# Fitting a nanobody to a Pseudomonas DUF1493 family protein

The site on this target, a DUF1493 family protein from Pseudomonas, posed a mixed chemical problem. Its helices presented leucine, isoleucine and aromatic side chains alongside glutamates and lysine, so a binder had to cover an oily surface while accommodating charges of both signs. All structures and outcomes here were predicted by computer, not measured.

Target sequence: MSLKTAINLDLGCDGADAEQLMQELEELFVIDFIDYDAYRYFQPEGYDVFLKRRAKGRGDKIPLTIGMLYQAIKAKRWDTQELESL

Starting nanobody, 119 residues: QVKLQESGGGLVQPGESLTLSCAVSVRSLSRLTLGWYRQAPGKQREMVASISAGGTTNYLDSVKGRFTVSRDNTKNTVKLQMNSLKPEDTAIYYCNAHVTFYELNDDYWGQGTQVTVSS

The predicted pose of the binder on its target:
């Protein structure tokens, strides 16, 4: 896996798995997540089963890369603007 | 944040055994390498035993065959079984949790528990 691998778009990390990963990283590395907005990267939980489910993939979500996680750990905080410019 | 609490230290005679235990307050041990370090008076802290997330163990040469480290991921504990204790094993023993992400890493330490082996 490279620092450019997107956990949400390339690896399909979503829902409860994504939430658990971010909570573990916060705990293990003591990261300030006040600026973190999960909806930028992951779908809300649950789909409406009637044709409200869209055919578009995760391509309309912003990539959450390994490099963003690395930098957030190094900085001890999530800065959305800084991390998304990587 | 990761918190560690040691127990099981005490005063013993040479040749006797002790089991040290460490409770690790964390959601999961699955990303942690756990270990035991010791520091005798006037000496540097030294690694005694470690056990990786995958179960690989390492030991200080002077304790191999006498000490056994183990982890219980369901109880969030790490233990050190110390057999055939010698006076030179007298030290404060510290539980340690080590986490890495690429080249970044952190360590978490307990407060230590005293082990004294009478001469």
């Amino acid at each position: 896996m490279s620092l450019k691998t997107a956990i949400n778009l390339d690896l399909g990390c979503d829902g409860a798995d994504a939430e658990q990963l971010m909570q573990e990283l916060e705990e293990l590395f003591v990261i300030d997540f006040i600026d973190y907005d999960a909806y930028r990267y992951f779908q809300p939980e649950g789909y409406d089963v009637f044709l409200k489910r869209r055919a578009k993939g995760r391509g309309d979500k912003i990539p959450l890369t390994i490099g963003m996680l690395y930098q957030a750990i190094k900085a001890k905080r999530w800065d959305t603007q800084e991390l998304e410019s990587l | 944040q990761v918190k560690l609490q040691e127990s099981g230290g005490g005063l013993v005679q040479p040749g006797e055994s002790l089991t040290l235990s460490c409770a690790v307050s964390v959601r999961s041990l699955s990303r942690l390498t756990l270990g035991w370090y010791r520091q005798a008076p006037g000496k540097q802290r030294e690694m005694v035993a470690s056990i990786s997330a995958g179960g690989t163990t390492n030991y200080l040469d002077s304790v191999k065959g006498r000490f056994t480290v183990s982890r219980d991921n369901t109880k969030n504990t790490v233990k050190l079984q110390m057999n055939s204790l010698k006076p030179e094993d007298t030290a404060i023993y510290y539980c340690n949790a080590h986490v890495t992400f690429y080249e970044l890493n952190d360590d978490y330490w307990g407060q230590g528990t005293q082990v004294t082996v009478s001469s």

Numbering ran sequentially along each chain, not by an antibody scheme. Initially, the binder's CDR1 loop met target E24, E27 and L28, while CDR3 covered the hydrophobic patch around target F29, Y70 and I73. Each trial mutated the running best and was compared with it.

## Trial 1: R31K+F101Y

For R31K+F101Y, predicted binding moved sharply downward. Binder R31 in CDR1 had formed a salt bridge with target E24 and touched L28, while binder F101 in CDR3 had nestled among target F29, I66, L69, Y70 and I73. The variant could not be placed reliably. Lysine's shorter reach or tyrosine's hydroxyl in oily surroundings might have been responsible.

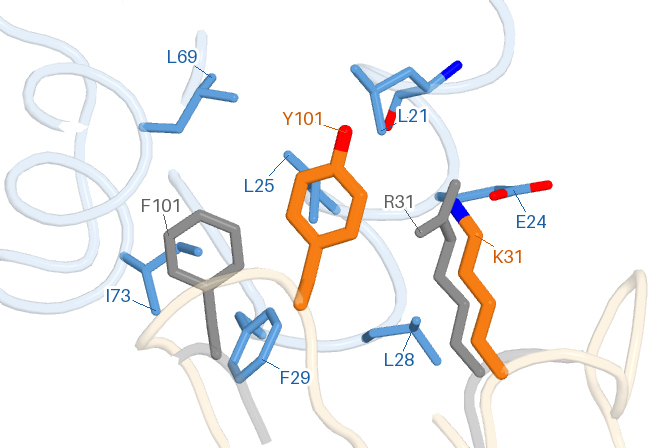
R31K+F101Y overlaid on the earlier pose near target E24, L28 and F29, with old side chains gray, new ones orange and target residues blue. These views use one predicted model apiece and draw its polar contacts as dashes; only those that persist from model to model count as bonds in the text.

## Trial 2: L104V

L104V registered a drop in predicted affinity. Binder L104 in CDR3 had rested against target Y70, I73 and K74, and with valine the binding geometry became uncertain. Valine is also hydrophobic but shorter, so it probably covered this surface less well.

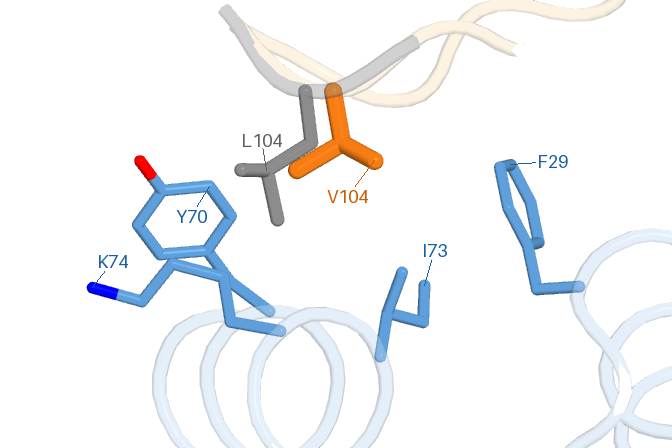
L104V beside target Y70, I73 and K74.

## Trial 3: S28N+L104E

Bearing S28N+L104E, the binder was predicted to bind far less strongly. Binder S28 in CDR1 had only grazed target E24, whereas L104 had covered Y70, I73 and K74. No dependable complex emerged. A carboxylate against that largely nonpolar surface was the likelier cause, though it was not tested alone.

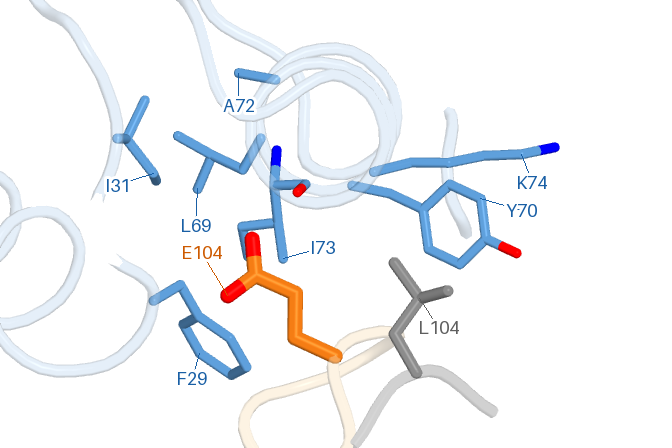
L104E overlaid on the earlier pose near target Y70, I73 and K74.

## Trial 4: Y102G

With Y102G, predicted binding stayed about level, and the mutation was not kept. Binder Y102 in CDR3 had hydrogen-bonded to the target's M1 backbone and touched L3, I66 and Y70; glycine merely brushed Y70. Binder F101 traded target I66 for L25, binder D106 gained contact with F29, and binder E103 lost its hydrogen bond to Y70. Despite its many contacts, the tyrosine appeared dispensable.

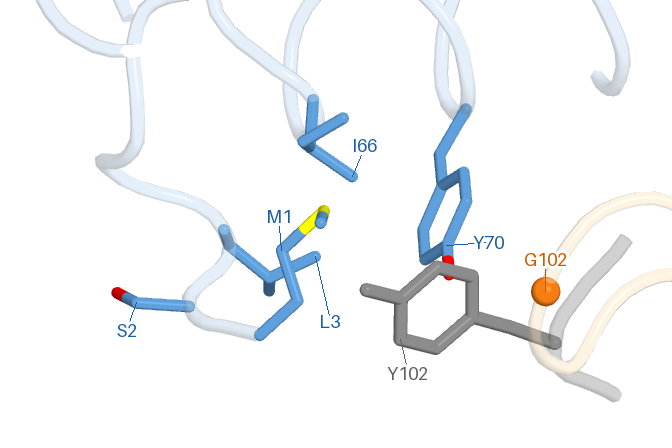
Y102G beside target M1, L3, I66 and Y70.

## Trial 5: Y108L

Y108L showed a large fall in predicted affinity. Binder Y108 in CDR3 had hydrogen-bonded to the backbone of target L28, and the leucine variant had no trustworthy placement. Leucine lacks both ring and hydroxyl, suggesting that this polar link helped anchor the loop.

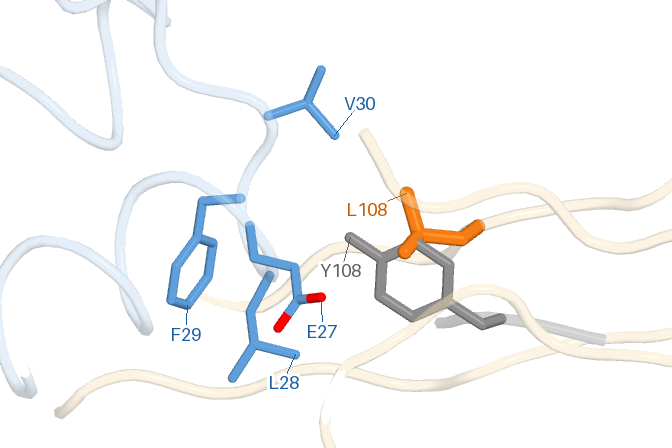
Y108L overlaid on the earlier pose near target E27, L28 and F29.

## Trial 6: L32A+Y102R+D106F+Y108R

Carrying L32A+Y102R+D106F+Y108R, the binder was expected to bind much more weakly. The mutations replaced CDR1's L32, which touched target L28, and CDR3's Y102, the D106 that paired with target K76, and the Y108 that bonded to the L28 backbone. The resulting complex was uncertain. Losing Y108 might have sufficed, but the effects could not be separated.

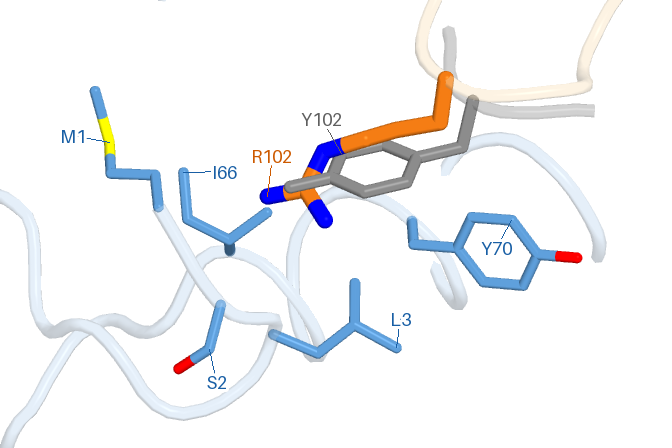
Y102R overlaid on the earlier pose near target M1, L3, I66 and Y70.

## Trial 7: E103T+Y108R

For E103T+Y108R, predicted binding turned steeply downward. Binder E103 in CDR3 had leaned on target Y70 and hydrogen-bonded to it, while Y108 had held the target's L28 backbone. No reliable arrangement replaced these contacts. Arginine can donate hydrogen bonds but may have had the wrong shape for position 108; threonine's share was unknown.

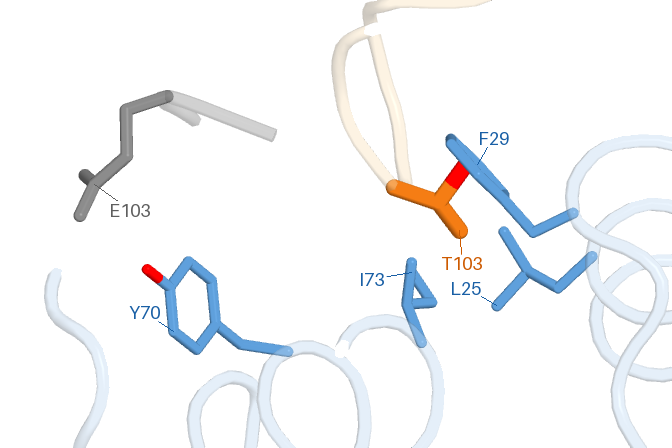
E103T overlaid on the earlier pose near target F29, Y70 and I73.

## Trial 8: V26A+R27E+R31K+Y108H

V26A+R27E+R31K+Y108H came out far lower in predicted affinity. In CDR1, binder V26 and R27 had both touched target E27, with R27 adding a backbone hydrogen bond. The variant, which also altered the partners of target E24 and the L28 backbone, could not be positioned with confidence. Repulsion between the new glutamate and target E27 was one of several plausible causes.

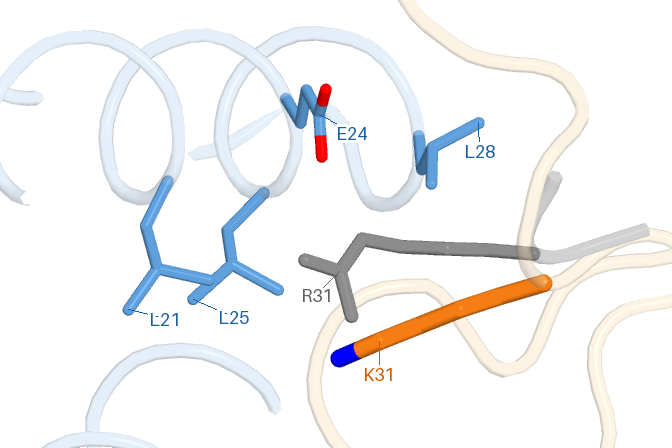
R31K overlaid on the earlier pose near target E24 and L28.

## Trial 9: A53S+E103D

Bearing A53S+E103D, the binder was predicted to bind far more strongly, and it became the running best. Binder position 53 in CDR2 had no lasting target contact before or after. Binder D103 touched and hydrogen-bonded to target Y70 just as glutamate had, so the contacts did not explain the gain. The shorter aspartate might have held that bond with less flexibility, but neither mutation was isolated.

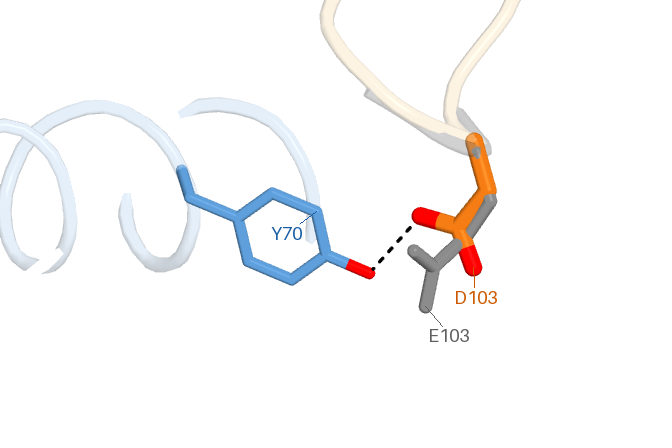
E103D beside target Y70.

## Trial 10: F101M+L104Y

With F101M+L104Y, predicted binding headed far downward. Binder F101 and L104 had jointly covered the target patch around Y70 and I73, and the variant's placement was doubtful. Flexible methionine may have filled the phenyl ring's space poorly, or tyrosine may have been too bulky at 104.

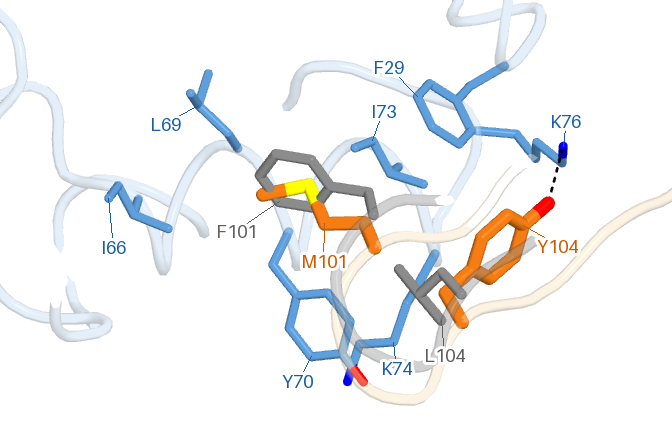
F101M+L104Y beside target F29, Y70, I73 and K74.

## Trial 11: R27T

R27T registered a rise in predicted affinity and was carried forward. In the running best, binder R27 had lain against target Q23 and E27, with a backbone hydrogen bond to E27. Threonine gave up the packing, kept that bond and added another to E27. Its small hydroxyl-bearing side chain plausibly suited the glutamate better than an arginine that was forming no salt bridge.

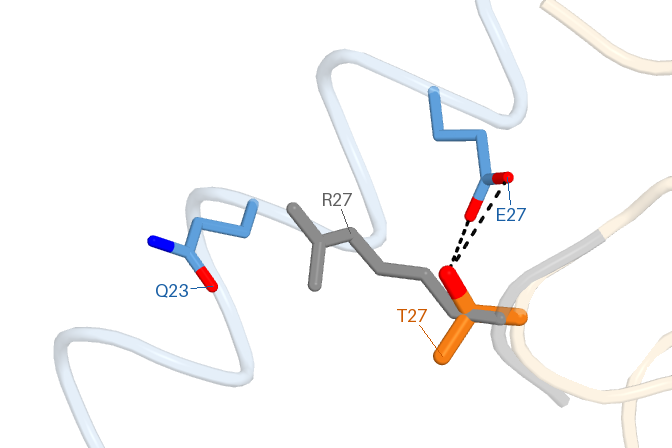
R27T beside target Q23 and E27.

## Trial 12: D106N

Carrying D106N, the binder was expected to bind much less strongly. Binder D106 had formed a salt bridge with target K76, and the asparagine variant found no credible placement. Asparagine has a similar shape but no charge, suggesting that this version of the binder relied on the ion pair.

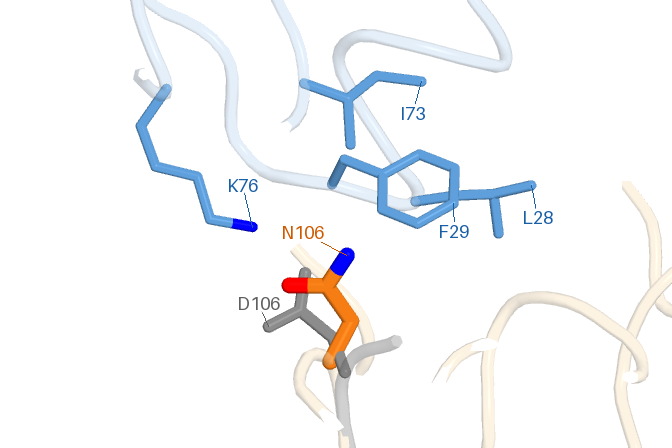
D106N overlaid on the earlier pose near target L28, F29 and K76.

## Trial 13: F101E

For F101E, predicted binding moved far downward. The binder's phenyl ring had been surrounded by target F29, I66, L69, Y70 and I73; with glutamate, the complex was poorly defined. Burying a charge among those side chains would probably have cost hydration with little in return.

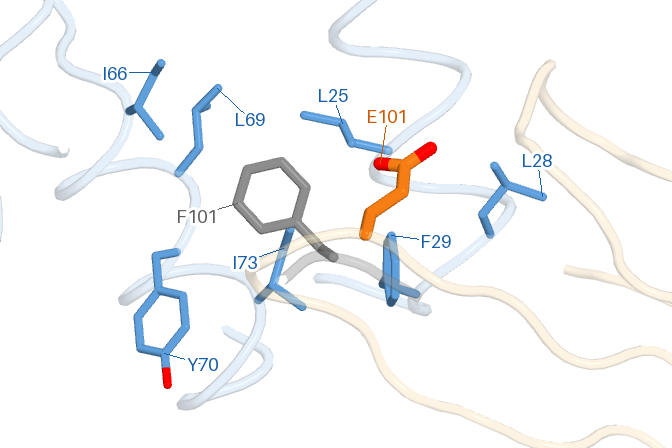
F101E overlaid on the earlier pose near target F29, I66, L69, Y70 and I73.

## Trial 14: H98Y

H98Y showed a steep drop in predicted affinity. Binder H98 in CDR3 had no persistent target contact, yet the variant could not be placed reliably. Contacts offered no explanation, although an indirect effect on loop shape was possible.

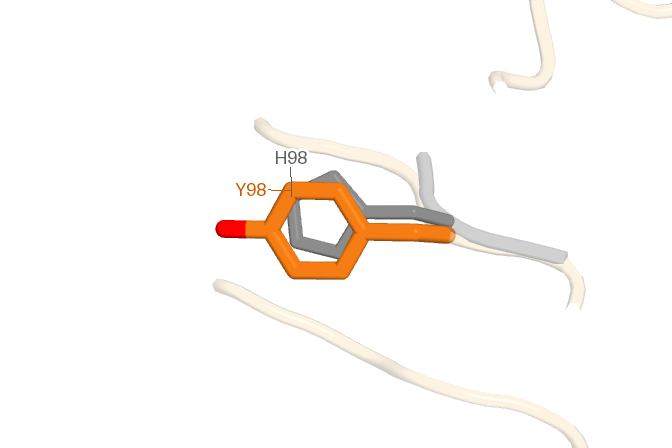
H98Y overlaid on the earlier pose, with no target residue close enough to draw.

## Trial 15: F101L

Bearing F101L, the binder was predicted to bind far more weakly. Binder F101 had reached across the target patch from F29 to I66 and Y70, and no convincing complex formed with leucine. Hydrophobicity alone therefore seemed insufficient; the ring's size and flat shape probably mattered too.

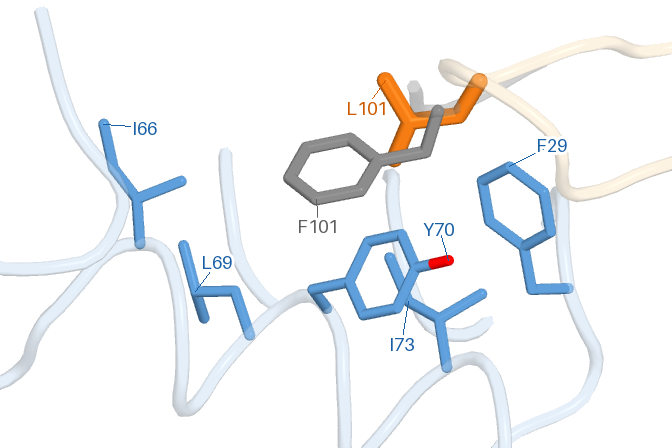
F101L beside target F29, I66, L69, Y70 and I73.

## Trial 16: T27R+H98Y+N105R+D106N

With T27R+H98Y+N105R+D106N, predicted binding moved upward, giving a new running best. The restored binder R27 kept the backbone hydrogen bond to target E27 and replaced threonine's additional bond with packing and a salt bridge. Binder N106 gave up the pairing with target K76, instead bonding to the L28 backbone and touching F29. Binder Y108 gained a hydrogen bond to the target's E27 backbone, while CDR3 positions 98 and 105 still made no stable target contact.

H98Y and D106N had each been strongly unfavorable alone, so their effects appeared to depend on context. The new bonds around target E27 and L28 may have offset the lost K76 pairing, but no single mutation could be credited.

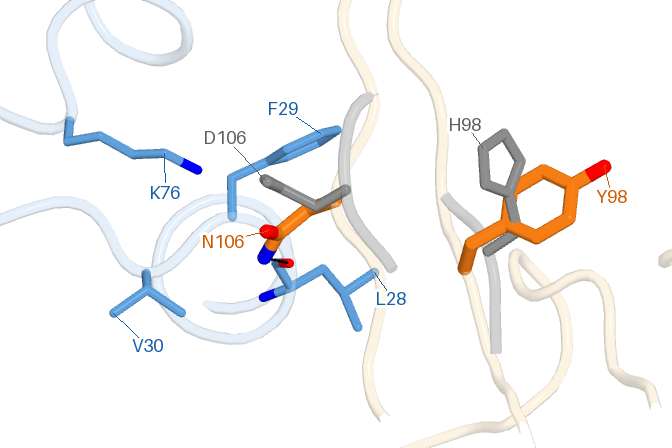
D106N and H98Y with target L28, F29, V30 and K76.

## Trial 17: L104F

L104F came out lower in predicted affinity. Binder F104 touched the same target residues as leucine: Y70, I73 and K74. Binder R27 gained contact with target Q23, but F101 lost I66 and Y108 lost its bond to the E27 backbone. The larger ring seemed to fit at the expense of contacts elsewhere.

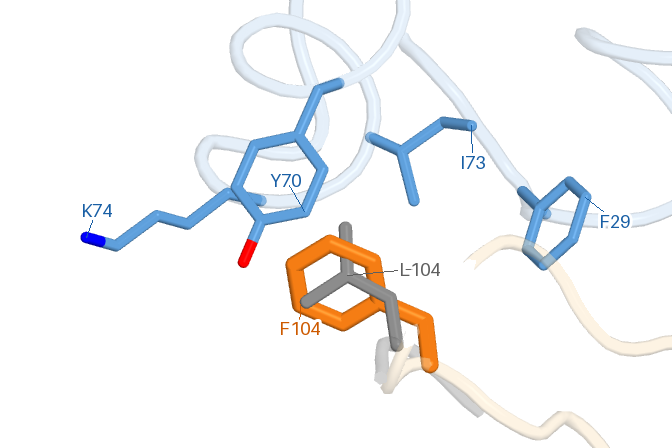
L104F beside target Y70, I73 and K74.

## Trial 18: R27L+F101Y+L104V+Y108W

Carrying R27L+F101Y+L104V+Y108W, the binder was expected to bind far less strongly, and its position on the target shifted. Binder L27 kept the backbone bond to target E27 and touched Q23 but lost the salt bridge. Binder Y101 stayed in the hydrophobic patch, now hydrogen-bonding to the target's I66 backbone, while V104 touched F29 and I73 but no longer Y70 or K74. Binder W108 lay against target L28 without tyrosine's hydrogen bonds, and N106 lost F29. One new hydrogen bond apparently could not offset these losses.

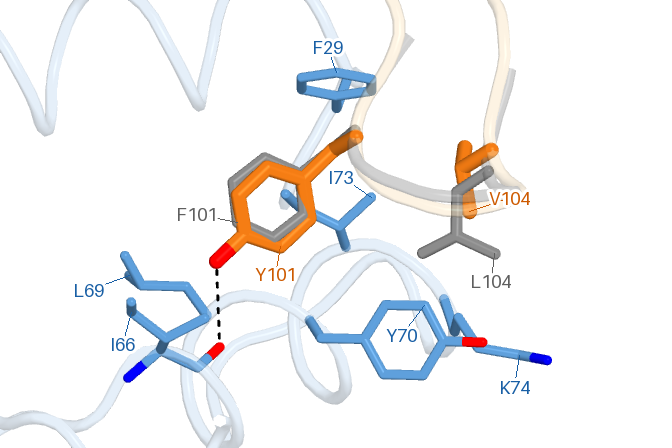
F101Y and L104V beside target F29, I66, Y70, I73 and K74.

## Trial 19: V26K+F101W+Y102K+D103E

For V26K+F101W+Y102K+D103E, predicted binding went sharply downward. Binder V26 had touched target E27, while F101, Y102 and D103 had all met target Y70. The variant's geometry was uncertain. Tryptophan might have crowded the patch, or lysine at 102 might have suited target L3 and I66 poorly, but neither was isolated.

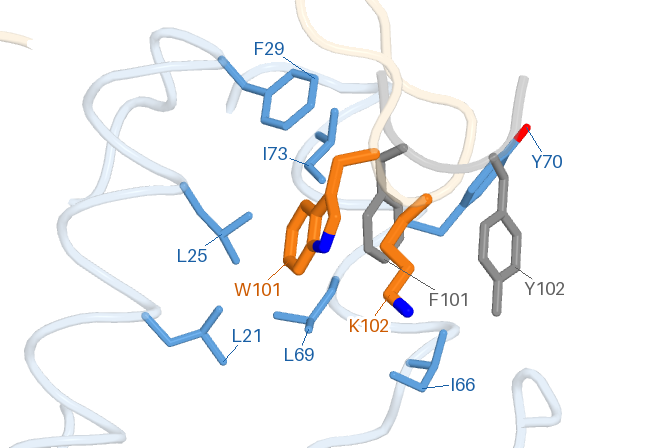
F101W and Y102K overlaid on the earlier pose near target F29, I66 and Y70.

## The final design

The overall best came from trial 16 and differed from the start by A53S+H98Y+E103D+N105R+D106N, with position 27 back at arginine. Its interface was modelled with confidence, and its predicted binding was far stronger than the starting design's.

Final sequence: QVKLQESGGGLVQPGESLTLSCAVSVRSLSRLTLGWYRQAPGKQREMVASISSGGTTNYLDSVKGRFTVSRDNTKNTVKLQMNSLKPEDTAIYYCNAYVTFYDLRNDYWGQGTQVTVSS

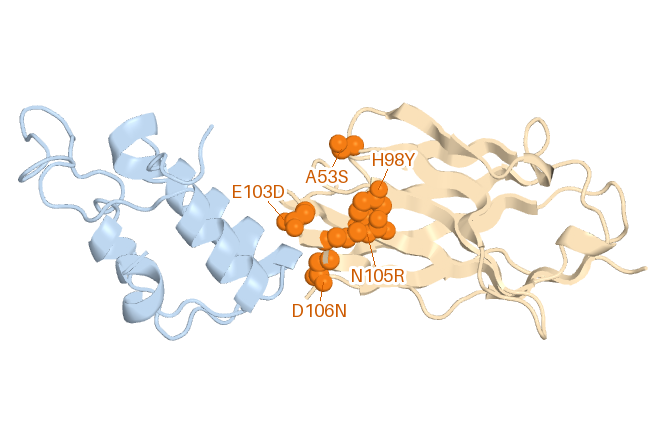
The final complex, with the target pale blue, the binder pale orange and side chains that differ from the start shown as orange spheres.

## What this target wants from a binder

The predictions favored a hydrophobic center in CDR3: phenylalanine at binder position 101 among target F29, I66, L69, Y70 and I73, with leucine at 104 and V99 alongside against target L28 and F29. Around it they favored well-placed polar groups: tyrosine at 108 for the target's E27 and L28 backbone, and aspartate at 103, introduced with A53S, for target Y70. Binder R31 paired with target E24, though it was never varied alone.

Other preferences depended on context. Threonine or arginine at binder position 27 could serve target E27. Position 106 favored aspartate opposite target K76, with asparagine preferred only alongside R27, Y98 and R105. Position 102 tolerated glycine in the starting design.

The predictions argued against charge or an aliphatic substitute at 101, smaller or bulkier side chains at 104, replacing Y108, and introducing H98Y or D106N alone.